Designing a minibinder against a Uma2 family endonuclease

Target, a Uma2 family endonuclease from the Terrabacteria group: MALLAPRADFYASGLPGAADVLLLVEVADRSARYDREVKLPRYRQAGIREVWLVDLEHDRLLAYRDPASDGYQVVQTVRRGETLTPLSFPDRPVAVSDILP

Starting binder, 84 residues: NPPPYLLVYPSKSDDPLEAAAKAKLVSPAGKTGDGAELVDLDDITDEEVDEIMDEFKKENPELSDAEVESMKNIFKILVRVVNQ

A model of the two together, with the target as the first chain:
């Protein structure tokens, strides 16, 4: 799932680019390694500023921020009882326990 | 200001920007195209989120119940985050 910045034209005049993506969320039951090794490098190369990987197998979230040529420079691992705050909504902490089944 | 949109796309897609290029703006009542949809988060209810995600699961049967439940939870959280 990808959270896109609002546009007055509802994207009618142009396609979204990486700069329009406020947050990208990947949910993985058994595919978290594929998401980290295959998808995440593509998101980093595109310049997606924040990616959340919901790793259901290990009951955790990984947040990736600050994309650079050699990887995301900020990686945060969070579990139940912890919070994660989207960069685009700095006053809206999200409880990890509300995300995980 | 209007709230952000949520792009819901098949987990098989490795390119969310390409999926966004193919997506169509849908109301909660409509769905079309390649399984990618652009959802307006304004005035969407938890029940409408559940309907969207239940239909998405039918189109993506490889998704586990746990994956769909987590996706529903995130969707509802993001609706609240963007509307405050």
């Amino acid at each position: 799932m990808a959270l896109l910045a609002p546009r007055a034209d509802f994207y009618a005049s142009g396609l979204p680019g990486a700069a329009d993506v406020l947050l990208l969320v990947e949910v993985a039951d058994r595919s978290a390694r594929y998401d980290r090794e295959v998808k995440l490098p593509r998101y980093r190369q595109a310049g997606i500023r924040e990616v959340w990987l919901v790793d259901l197998e290990h009951d955790r979230l990984l947040a990736y921020r600050d994309p650079a040529s050699d990887g995301y420079q900020v990686v945060q691992t969070v579990r139940r009882g912890e919070t994660l705050t989207p960069l685009s909504f700095p006053d809206r902490p999200v409880a990890v326990s509300d995300i995980l089944p | 200001n209007p709230p952000p949109y949520l792009l819901v796309y098949p987990s098989k897609s490795d390119d969310p920007l390409e999926a966004a290029a193919k997506a169509k703006l849908v109301s909660p009542a409509g769905k079309t195209g390649d399984g990618a949809e652009l959802v307006d988060l304004d005035d969407i209810t938890d029940e409408e989120v559940d309907e969207i995600m239940d239909e998405f699961k039918k189109e993506n049967p490889e998704l586990s119940d746990a994956e769909v439940e987590s996706m529903k939870n995130i969707f509802k959280i993001l609706v609240r985050v963007v509307n405050q």

The binder's first strand pairs with the target's opening residues. Its first helix lies near target L15, L24 and Y43, and its last helix crosses a largely hydrophobic surface including target M1, V25, F89 and I99. Every structure and binding effect here is a computational prediction, not a measurement. Each round changes the binder, starting from the best design so far.

1. Problem: Would S64→G + E67→R disrupt binding to the target? Solution: No, predicted binding looks undisturbed. Arginine removes a like-charge pairing with target D29, while glycine gives up serine's hydrogen bond to it. The effects may cancel, or both may be small.

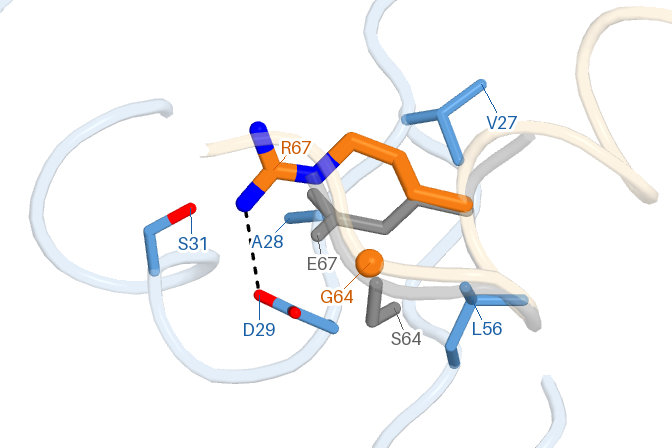
S64→G + E67→R near target V27 and D29, with old side chains gray, new ones orange and target residues blue. In every panel, a dashed line is a polar contact in that particular model; the discussion ignores those that don't recur across predictions.

2. Problem: Tell me whether A21→L + L78→R leaves binding better or worse than in the best design so far. Solution: Far worse, the prediction says. Binder L21 meets target L15 just as alanine does. Arginine reaches target L3 and F89, plausibly an unwelcoming, oily setting for a charge. Contacts with target L24 and R42 also fall away.

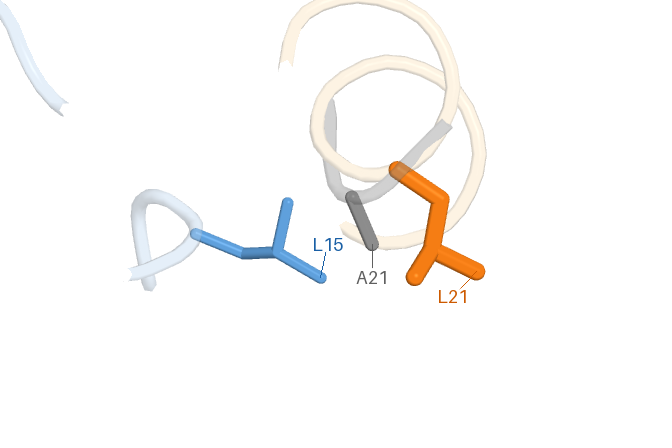
A21→L beside target L15.

3. Problem: Hey, L38→E + A66→D: good idea or bad idea for binding? Solution: Neither, really. Predicted binding holds steady. Both original residues only graze the target. Glutamate finds no lasting partner, while aspartate touches target P101 but sits near the similarly charged D29.

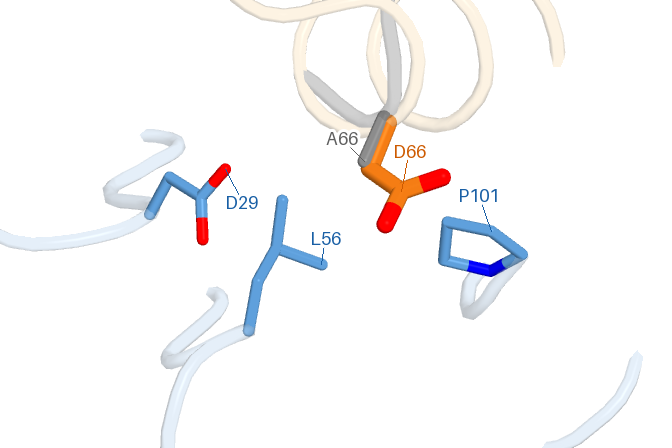
A66→D near target D29, L56 and P101.

4. Problem: Would S64→T + E67→Q disrupt binding? Solution: No, it is modelled as about unchanged. Threonine keeps the hydrogen bond to target D29. Glutamine removes the neighboring negative charge and bonds to the backbone of target V27. The chemistry looks tidier, but the contacts do not explain why it brings no gain.

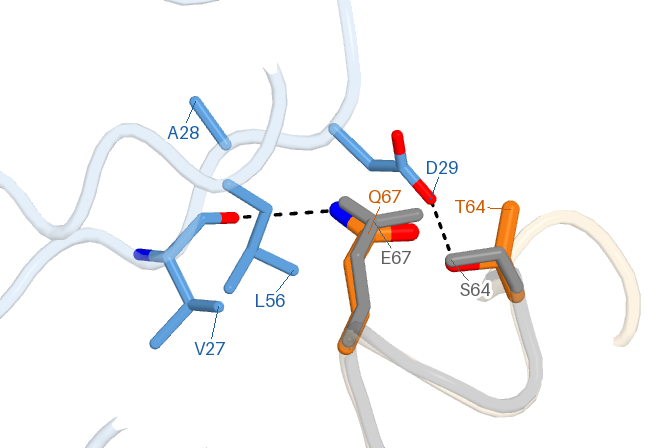
S64→T + E67→Q near target V27 and D29.

5. Problem: Does L41→K + Q84→R leave binding better or worse? Solution: Neither; predicted binding looks about equal. Lysine gives up a faint contact with target L3. Arginine still rests against target R92, but loses a backbone hydrogen bond and brings two positive charges together. The binder shifts position, apparently without cost.

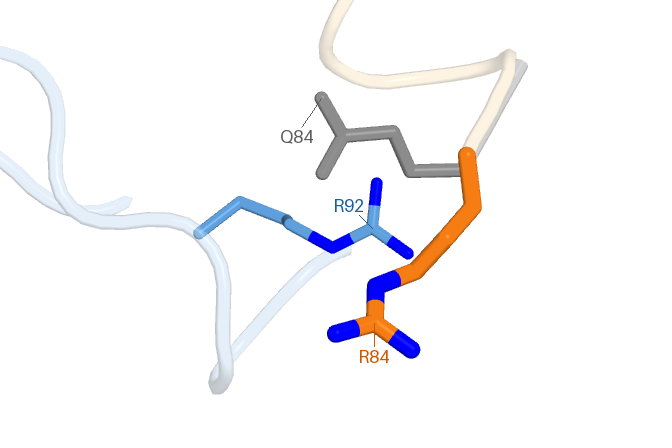
Q84→R beside target R92.

6. Problem: Hey, S64→T + I74→T: good idea or bad idea? Solution: Neither. Computed affinity stays level. Binder T64 keeps the bond to target D29. The smaller, more polar T74 loses target I99 but still touches M1 and V25, which may be enough.

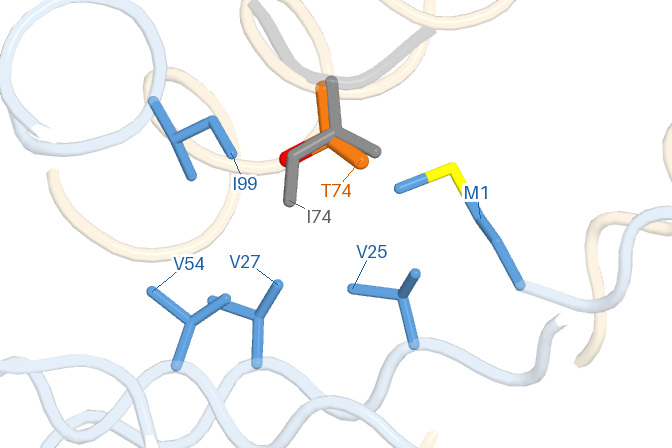
I74→T among target M1, V25 and I99.

7. Problem: Would L6→I + E67→D disrupt binding? Solution: No, the prediction is about the same. The binder's strand slides, so I6 leaves target M1 and L3 and takes over binder Y5's backbone bond to target L4. The shorter D67 loses target V27 and remains near the negative D29.

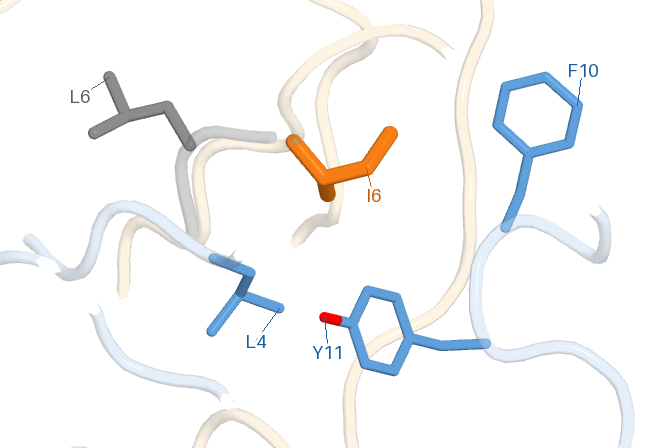
L6→I near target L4, F10 and Y11, with the old binder laid onto the new pose.

8. Problem: Tell me whether P16→I + I74→M leaves binding better or worse. Solution: Better, as predicted, and both changes carry forward. Binder I16 keeps target L24 and trades Y43 for A2. Methionine keeps target M1, V25 and I99 and also reaches W52, so its long, flexible side chain may fill this hydrophobic pocket more fully. The strand slides here too, and no single cause can take the credit.

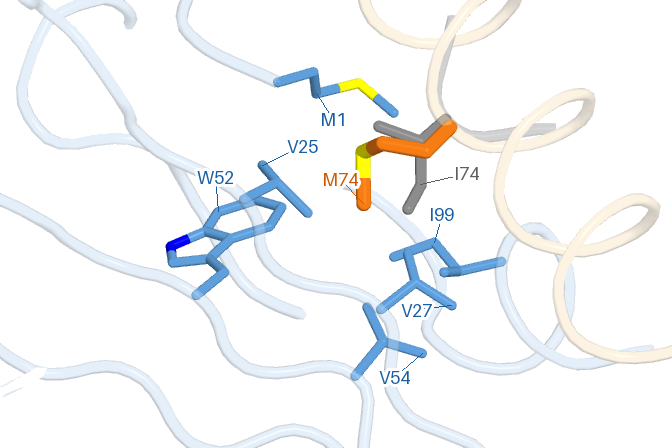
I74→M among target M1, V25, W52 and I99.

9. Problem: Hey, V8→M + D40→I: good idea or bad idea? Solution: Bad idea; predicted binding drops. Binder V8 now has a backbone bond to target A2 and touches L4, whereas methionine holds neither and the strand slides back. Valine's preference for strands may matter. Binder I40 settles against target F10, which aspartate only brushes.

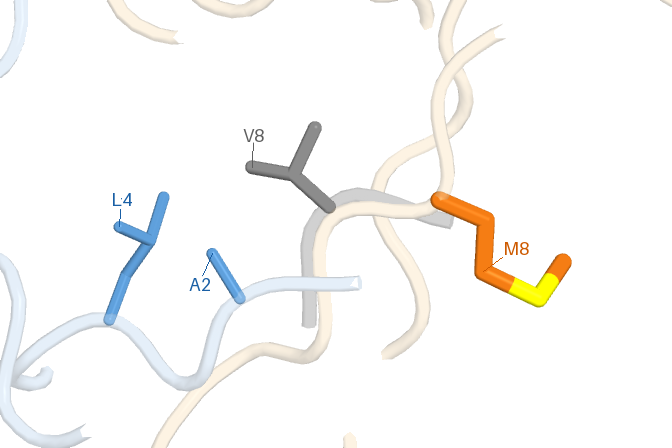
V8→M near target A2 and L4.

10. Problem: Would M74→I + F75→R disrupt binding? Solution: Yes, it is predicted to weaken. Restoring isoleucine loses target W52, consistent with methionine's reach being useful. However, arginine also puts a charge against the nonpolar target M1, which phenylalanine scarcely meets, so either change could be responsible.

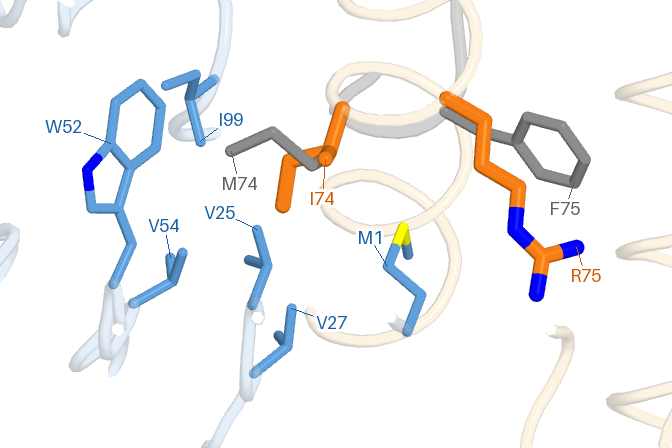
M74→I + F75→R near target M1, V25 and W52.

11. Problem: Does P4→F + L17→F leave binding better or worse? Solution: Better in the model, and both changes carry forward. Binder position 4 trades target F10 for P6, L22 and F89. Position 17 goes from grazing target V21 to covering P16, G17, A18 and A46. Both rings probably bury more nonpolar surface.

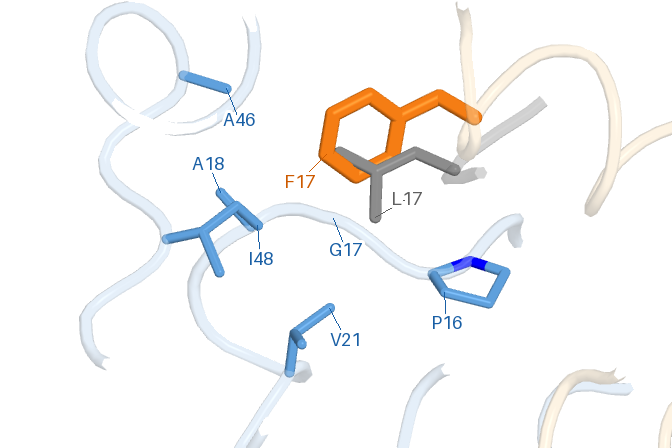
L17→F beside target P16, G17, A18 and A46.

12. Problem: Hey, N1→Q + V81→I: good idea or bad idea? Solution: Neither, really. Expected binding holds steady. The binder's first residue loses only a slight touch on target F10, and isoleucine meets target F89 and R92 just as valine does.

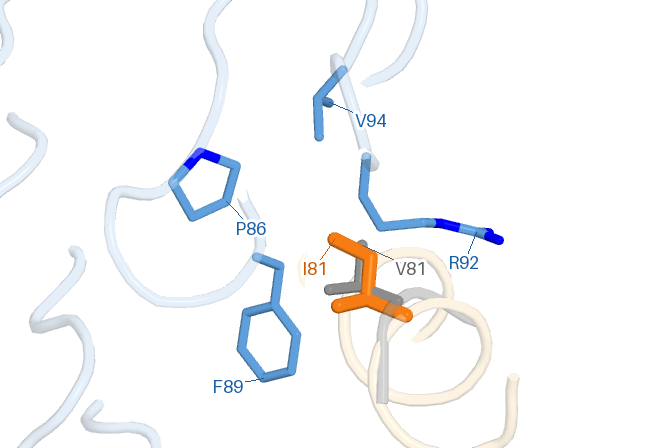
V81→I beside target F89 and R92.

13. Problem: Would F4→P + V81→I disrupt binding? Solution: Yes, predicted binding falls sharply. Proline touches target L3 and P6 but loses L22 and F89. Binder I81 keeps its partners and appears harmless in round 12, so the missing phenylalanine ring is the likely cause.

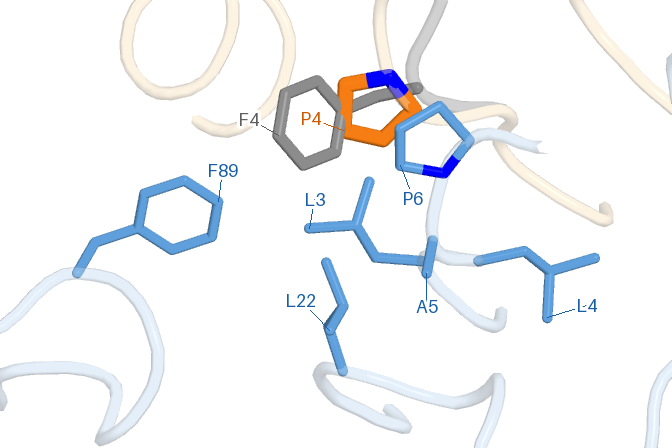
F4→P near target P6, L22 and F89.

14. Problem: Tell me whether P2→K + L78→G leaves binding better or worse. Solution: Worse, by prediction. Lysine keeps target F10 but exchanges P6 and R7 for A8. Glycine removes leucine's light contacts with target M1, L3 and L23 and may loosen the binder's helix. Either change could account for the loss.

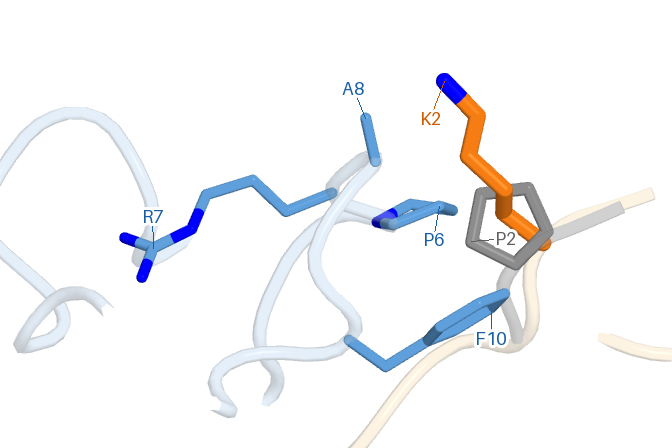
P2→K near target P6, R7, A8 and F10.

15. Problem: Hey, Y5→P + L7→A: good idea or bad idea? Solution: Bad idea; computed binding drops. The backbone bonds to target L4 and A2 survive, and proline even adds target F10, so the local contacts do not explain it. Proline suits strands poorly, and both changes remove hydrophobic bulk.

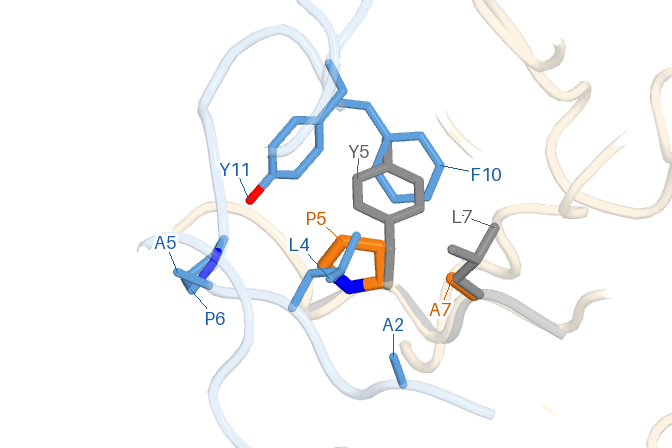
Y5→P + L7→A near target A2, L4, F10 and Y11.

16. Problem: Would L6→Y + M74→G disrupt binding? Solution: Yes, severely, according to the prediction. Tyrosine leaves target M1, A2 and L3 for L4, while glycine all but empties the pocket by target V25 and W52. The binder shifts and loses hydrogen bonds to target K39 and D29. Both changes plausibly remove hydrophobic anchoring.

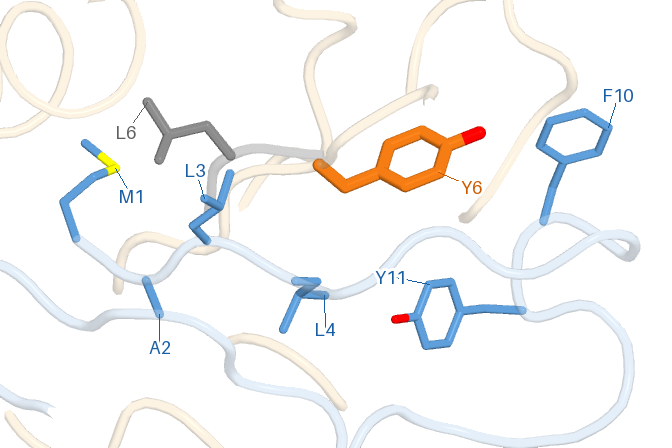
L6→Y near target M1, A2, L3 and L4.

The best design overall comes from round 11 and carries P4→F + P16→I + L17→F + I74→M. It is predicted to bind far better than the starting binder, with a confidently modelled interface.

Final binder: NPPFYLLVYPSKSDDIFEAAAKAKLVSPAGKTGDGAELVDLDDITDEEVDEIMDEFKKENPELSDAEVESMKNMFKILVRVVNQ

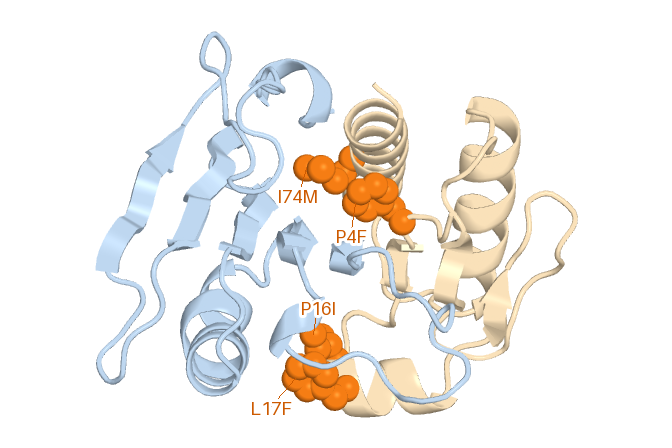
The final complex, with the target pale blue, the binder pale orange and side chains that differ from the start as orange spheres.

What does this target want? The predictions favor large hydrophobic side chains around a paired strand. The clearest case is an aromatic ring at binder position 4, against target P6, L22 and F89. With less individual evidence, they favor methionine at 74 reaching target W52, phenylalanine at 17 over target P16 to A18, and isoleucine at 16 against target L24. Binder Y5 and L7 supply the backbone pairing, with L6 resting on the target's first residues. Binder Y9 and D14 make polar links to target E26, Y34 and R42, though neither is varied here.

Polar changes near target D29 and R92 make little predicted difference. The predictions argue against proline at binder position 4 and, from paired changes only, against proline at 5, methionine at 8, glycine at 74 or 78, and arginine at 75 or 78, where the binder faces nonpolar target surface.